# Side-chain swaps in a nanobody against peptidyl-prolyl cis-trans isomerase A

The target is peptidyl-prolyl cis-trans isomerase A from *Escherichia coli* O157:H7.

Target sequence: AKGDPHVLLTTSAGNIELELDKQKAPVSVQNFVDYVNSGFYNNTTFHRVIPGFMIQGGGFTEQMQQKKPNPPIKNEADNGLRNTRGTIAMARTADKDSATSQFFINVADNAFLDHGQRDFGYAVFGKVVKGMDVADKISQVPTHDVGPYQNVPSKPVVILSAKVLP

Starting nanobody, numbered sequentially rather than by an antibody scheme: DVQLVESGGGLVQPGGSLRLSCAASGRIGDDHAMGWFRQAPGKEREFIGAIFLSTGVTYYALSEKGRFTISRDNSKNTLYLQMNSLRPEDTAVYYCAARDLSPFPEPGKFDYWGQGTLVTVSS

The predicted pose of the binder on its target:
Amino acid sequence: AKGDPHVLLTTSAGNIELELDKQKAPVSVQNFVDYVNSGFYNNTTFHRVIPGFMIQGGGFTEQMQQKKPNPPIKNEADNGLRNTRGTIAMARTADKDSATSQFFINVADNAFLDHGQRDFGYAVFGKVVKGMDVADKISQVPTHDVGPYQNVPSKPVVILSAKVLP
Amino acid sequence: DVQLVESGGGLVQPGGSLRLSCAASGRIGDDHAMGWFRQAPGKEREFIGAIFLSTGVTYYALSEKGRFTISRDNSKNTLYLQMNSLRPEDTAVYYCAARDLSPFPEPGKFDYWGQGTLVTVSS
Repeated sequence: AKGDPHVLLTTSAGNIELELDKQKAPVSVQNFVDYVNSGFYNNTTFHRVIPGFMIQGGGFTEQMQQKKPNPPIKNEADNGLRNTRGTIAMARTADKDSATSQFFINVADNAFLDHGQRDFGYAVFGKVVKGMDVADKISQVPTHDVGPYQNVPSKPVVILSAKVLP
Repeated sequence: DVQLVESGGGLVQPGGSLRLSCAASGRIGDDHAMGWFRQAPGKEREFIGAIFLSTGVTYYALSEKGRFTISRDNSKNTLYLQMNSLRPEDTAVYYCAARDLSPFPEPGKFDYWGQGTLVTVSS
């Protein structure tokens, strides 16, 4: 919609442009934009990619060092947005109000992540408007294990920069 | 918790076929993937492939050459591994496993494992 922020993720695998739903997910959108504007996502990776499910990133360097995030935000998963293919949502622990920097892009319809399906759900806060083919490609790269982390791209997929578009 | 019990292993001649089953019980559903692994004597456990219980979409290890097919029954409680054109190097203990798919910041892994079923391919 008009007024919704657009964010360009420039990745080592290509560009992904997001449109963020400020009306339905104002807390999650502001949180994400704050990380973008501070440069937090620069040189983080999509460190967990699972074909047919999602790609997850925004927390780790390519050396798999976790960056220290801002305090957690409340969960907006009850906003009526569903985890359908092409949406972006906040990752979190089992505590529903624990999301910080990590996000994921759904590459399939993942209804079990929606509010009320099994738990409070995962807050969708936007969608891919360009570069869904890039997200699909990332989901299918070869992966390996790095210590306890599984499904890590064997060749890192790096978010080179993240910028709010004018 | 989730419990997994494999069955269907045994002795089979080269070129033969075998179907393994994995019965799942407990809290297992659309928030899980189930998969098959194998471990040949003296070797590390090797991923074969997995299925998402929510969608039925499968994916296989890159080394897998299309002789093995993963499927499940409509109840989503039983996972199958159809193995065709078996070779002596397929001799291994075959394990069923399951993982929680939640997009958590902390590491995800296959947390639930069956006891394994032995498949021996020899004349």

All structures and changes in binding here are computed predictions, unconfirmed by measurement.

## Variant 1

Q: Is S54W with F104Y and P105W an upgrade over the starting design?

A: No, it's a predicted downgrade. Originally, S54 in CDR2 touches target F112. In CDR3, F104 and P105 cover target R92, T93 and A94, and the F104 backbone hydrogen-bonds to target Q56. The variant cannot be placed reliably, so crowding by the larger side chains is only a guess. The start remains the working design.

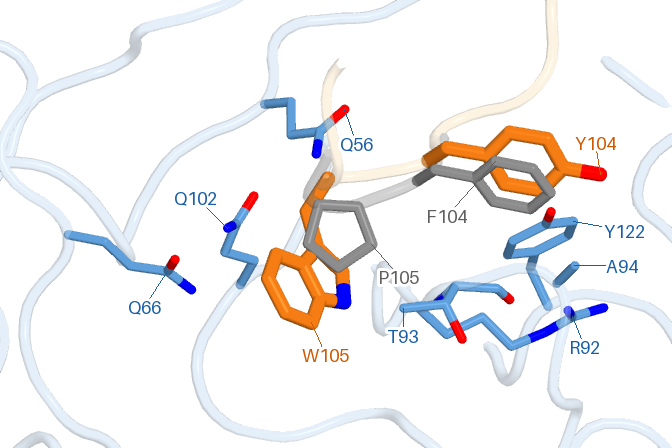
P105W and F104Y near target Q56, R92 and T93, with old side chains gray, new ones orange and target residues blue. Only one of the repeated predictions is pictured each time, with dashes for its possible hydrogen bonds; some don't hold up in repeat predictions, and the text doesn't count them.

## Variant 2

Q: What does P105A do to binding?

A: Nothing notable; predicted binding holds steady. Alanine keeps proline's contact with target R92, trades T93 for Q102, and forms backbone hydrogen bonds to R92 and Q102. Binder D31 loses its hold on target F112 and R118, perhaps offsetting those gains. The swap is dropped.

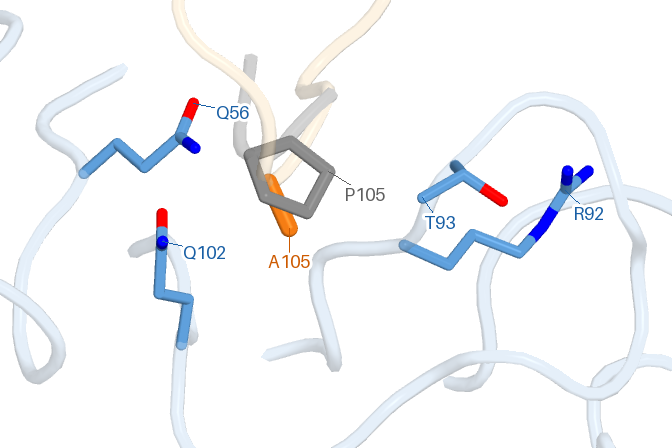
P105A beside target R92, T93 and Q102.

## Variant 3

Q: I'm planning to introduce F110W. What happens to binding?

A: Predicted binding increases slightly. Either ring at this CDR3 position only grazes target Q150. Elsewhere, binder V57 meets target G52, while binder P103 loses its backbone hydrogen bond to target R92. These contacts don't clearly explain the gain. F110W joins the working design.

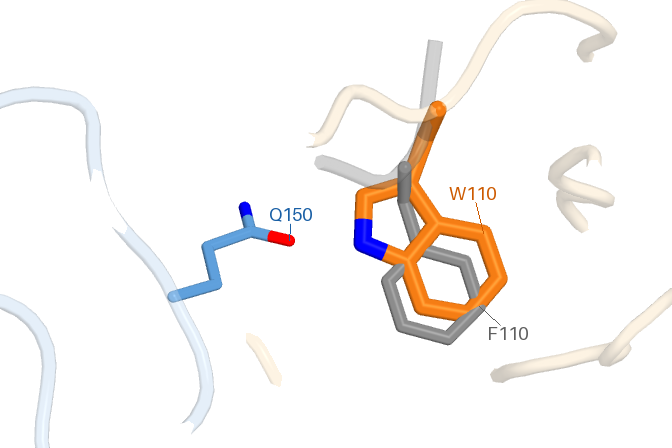
F110W beside target Q150.

## Variant 4

Q: Should F52V with F104S and G108T be considered a gain-of-binding variant?

A: No, it is predicted to bind far worse. In the working design, F52 in CDR2 rests on target I50 and P51, binder F104 covers target T93 and A94, and G108 skims target P148 and Q150. With no dependable model of the new complex, no single swap can be blamed. None is kept.

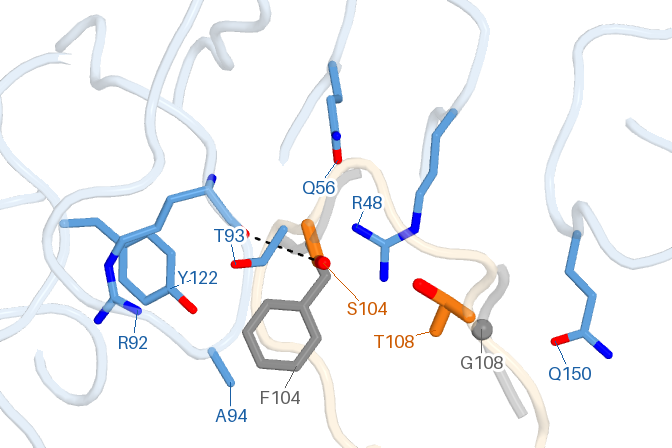
F104S and G108T near target Q56, T93, A94 and Q150.

## Variant 5

Q: I'm deciding whether to order L101I with P107T and W110N. Does it bind better or worse than the working design?

A: Neither, it's predicted to be about the same. In CDR3, isoleucine preserves leucine's hydrophobic contact with target F53 and F112. T107 gives up proline's contact with target P148 and Y149, and N110 stays peripheral. The nanobody also shifts, bringing its E44 to target P142 and S154, which may compensate. The swaps are set aside.

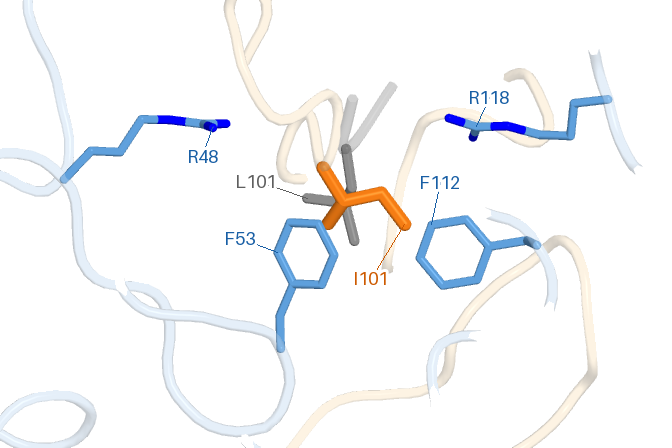
L101I beside target F53 and F112.

## Variant 6

Q: Is D31W with V57F an upgrade over the working design?

A: Yes, it's a predicted upgrade. In CDR1, W31 still lies against target F112 and R118 but forfeits aspartate's salt bridge to R118. A broad aromatic ring may suit that phenyl ring and arginine better. In CDR2, F57 touches target P51 and G52, as valine does. Neither swap is tested alone, and both are carried forward.

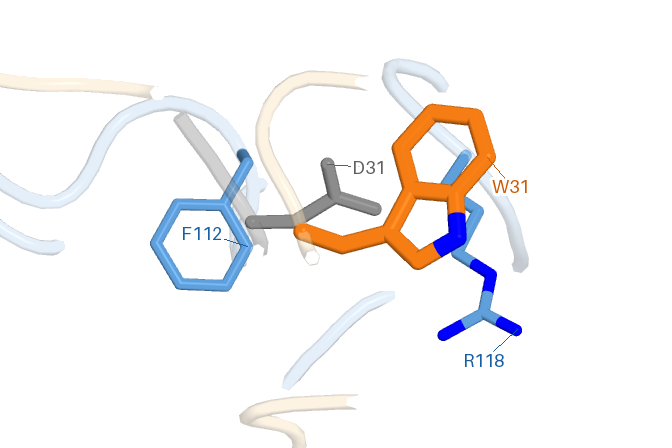
D31W beside target F112 and R118.

## Variant 7

Q: What does P105T do to binding?

A: Computed binding holds steady. Threonine leaves target T93, contacts A91, R92 and Q102, and forms a backbone-to-backbone hydrogen bond with R92. Alanine makes that bond too, plausibly because both have the backbone NH that proline lacks. Meanwhile, binder L101 loses target F112. The working design is unchanged.

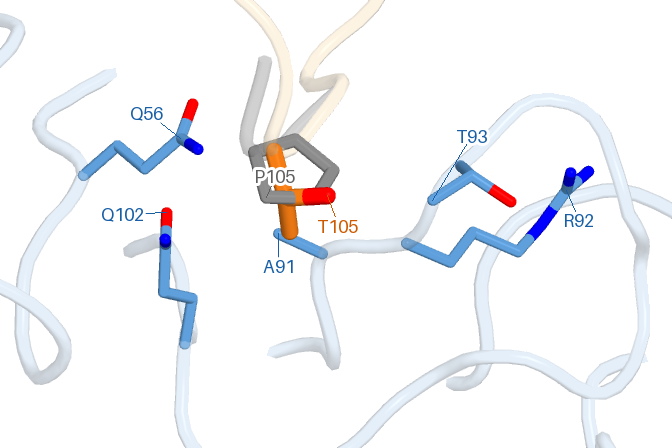
P105T beside target A91, R92 and Q102.

## Variant 8

Q: I'm planning to introduce F57V and P105T together. What happens to binding?

A: Predicted binding stays put. T105 again settles against target A91, R92 and Q102. The smaller V57 keeps target P51 but loses G52, while binder F52 moves from target G52 and F53 to P51. A ring at 57 thus seems dispensable, hinting that W31 matters more in variant 6. The pair is not kept.

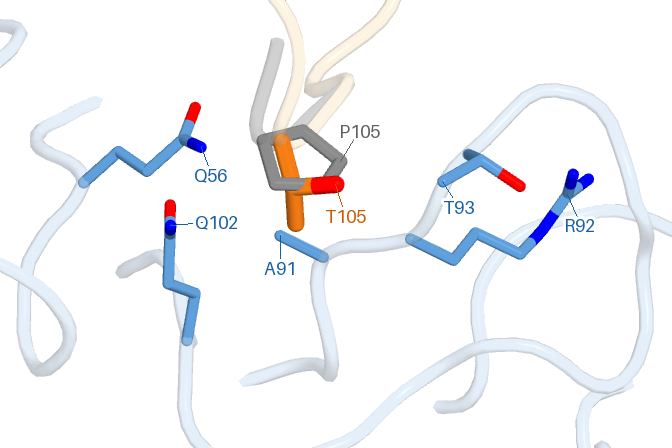
P105T with target Q56, A91, R92, T93 and Q102.

## Variant 9

Q: Should F104T be considered a gain-of-binding variant?

A: No, the predicted effect is neutral. Threonine loses the ring's contact with target T93 and A94 but retains the backbone hydrogen bond to target Q56. Its neighbours may make up the difference: binder S102 hydrogen-bonds to target Y122, and binder P103 reaches target F53 and A91. The working design keeps phenylalanine.

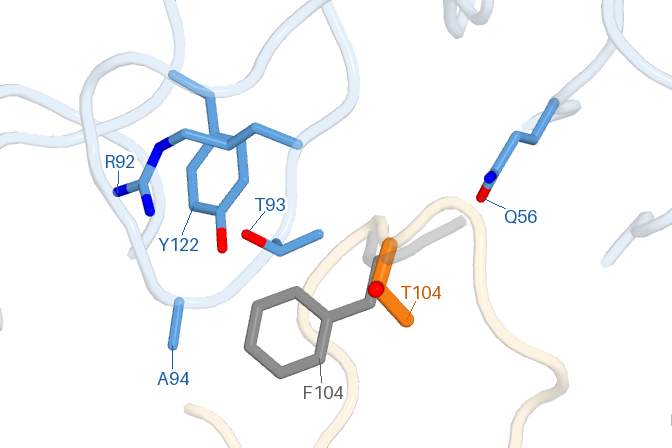
F104T near target Q56, T93 and A94.

## Variant 10

Q: If I order F52V with F57V and P105T, does it bind better or worse than the working design?

A: Better; predicted binding improves greatly. Whereas F52 presses on target I50, G52 and F53, V52 only brushes them. Binder T55 now touches target G52 and hydrogen-bonds to its backbone, and V57 holds target P51 and G52. T105 repeats its backbone bond to target R92, and the binder's L101 backbone bonds to target R48.

Only F52V separates this from variant 8, so it makes the difference here, perhaps by letting CDR2 settle closer. The benefit may depend on its partners, since variant 4 also contains it. All three swaps enter the working design.

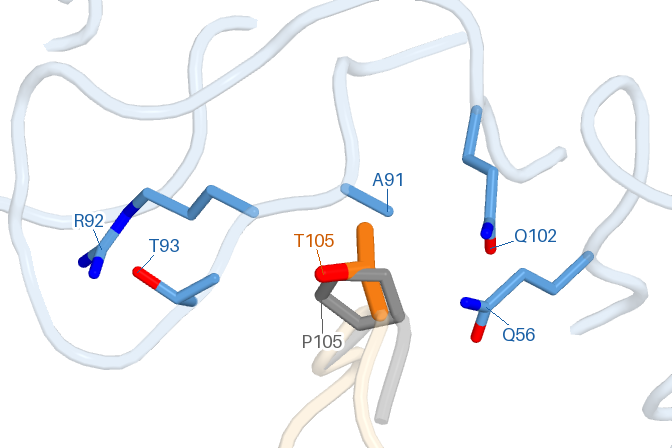
P105T among target A91, R92, T93 and Q102.

## Variant 11

Q: Is D30L with G108R and K109Q an upgrade over the working design?

A: No, it's a predicted sideways move. Before and after, position 30 in CDR1 only grazes target F112, and 108 and 109 only graze the area around target Q150. Such marginal contact may be why the charge changes matter little together. None is adopted.

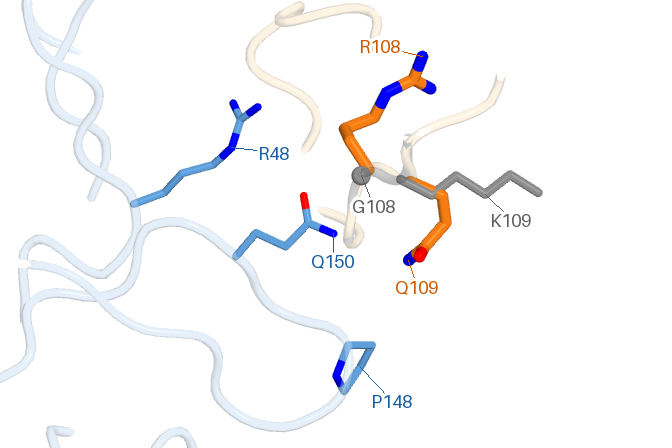
G108R and K109Q near target R48, P148 and Q150.

## Variant 12

Q: What do W31E, R99L and F104E together do to binding?

A: Nothing notable, by prediction. E31 keeps contact with target F112 and R118. In CDR3, L99 removes a positive charge near target R48 but sacrifices hydrogen bonds to target Q150 and N151. E104 keeps the backbone bond to target Q56 while losing T93 and A94, and binder D100 loses its salt bridge to target R118. Reduced repulsion may balance these losses. The swaps are dropped.

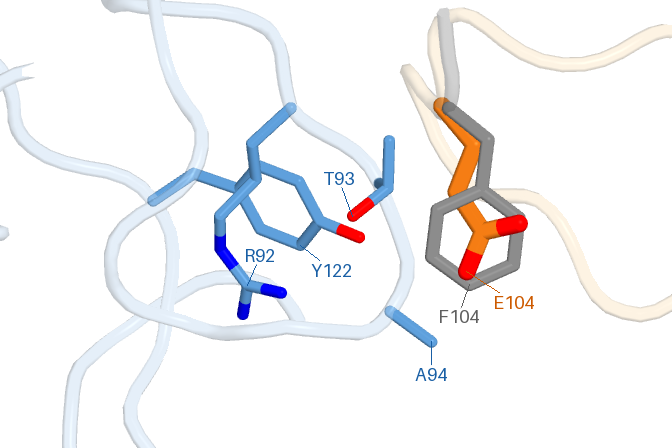
F104E near target R92, T93, A94 and Y122.

## Variant 13

Q: I'm planning to introduce E106R. What happens to binding?

A: Binding is expected to stay put. Glutamate at this CDR3 position leans on target T93, whereas arginine only skims T93 and A94. Both target residues are uncharged, which may explain why the charge reversal is tolerated. E106 stays.

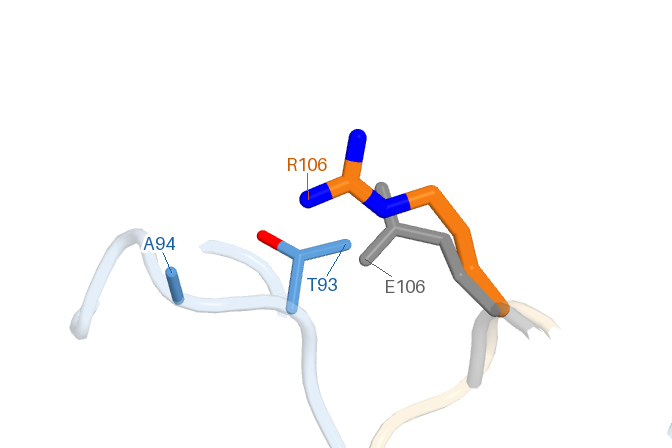
E106R beside target T93 and A94.

## Variant 14

Q: Should W31Q with P103Q and F104L be considered a gain-of-binding variant?

A: No, it loses predicted binding. Binder P103 nestles among the target's F104, L113 and Y122 and bonds to the backbone of target R92. Polar Q103 leaves this hydrophobic pocket, and binder L104 moves in. Binder L101 and S102 lose their backbone bonds to target R48, and D100 its salt bridge to target R118. Q31 still touches target F112 and R118. A rearranged CDR3 is the likely cause, though no swap is isolated. None is kept.

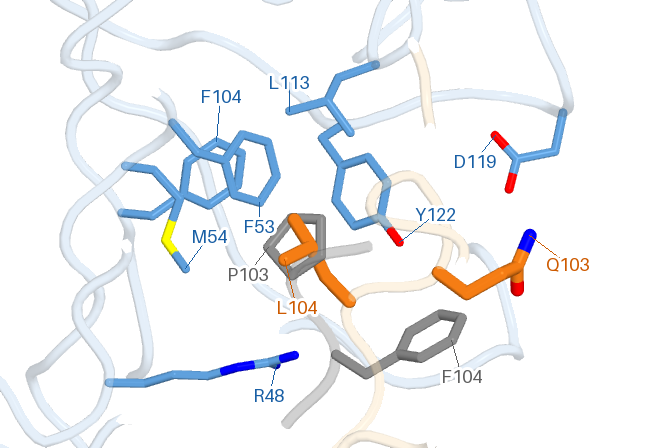
F104L and P103Q near the target's R48, F53, F104, L113 and Y122.

## What this target wants

Variant 10 is the best overall and is predicted to bind far better than the start, from which it differs by D31W, F52V, P105T and F110W.

Final sequence: DVQLVESGGGLVQPGGSLRLSCAASGRIGDWHAMGWFRQAPGKEREFIGAIVLSTGVTYYALSEKGRFTISRDNSKNTLYLQMNSLRPEDTAVYYCAARDLSPFTEPGKWDYWGQGTLVTVSS

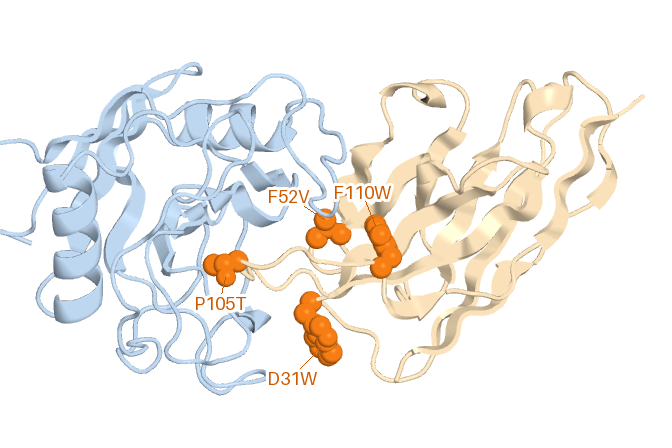
The final complex, with the target pale blue, the binder pale orange and side chains that differ from the start as orange spheres.

The predictions favor an interface carried by CDR3. Binder P103 fills the hydrophobic pocket, an aliphatic residue at 101 meets target F53, and acidic D100 and polar S102 engage target R118. Backbone hydrogen bonds tie the loop to target R48, Q56 and R92.

Around that core, they favor tryptophan at 31 against target F112 and R118 and, slightly, tryptophan at 110. They also favor compact valine at 52 alongside V57 and T105, with T55 bonding to target G52. Binder positions 30 and 106–109 appear tolerant, as does 104 when its backbone bond to target Q56 survives.

The combinations to avoid, each predicted to weaken binding as a group, are added bulk at 54, 104 and 105; F104S and G108T with F52V; and W31Q, P103Q and F104L, which takes proline out of the pocket.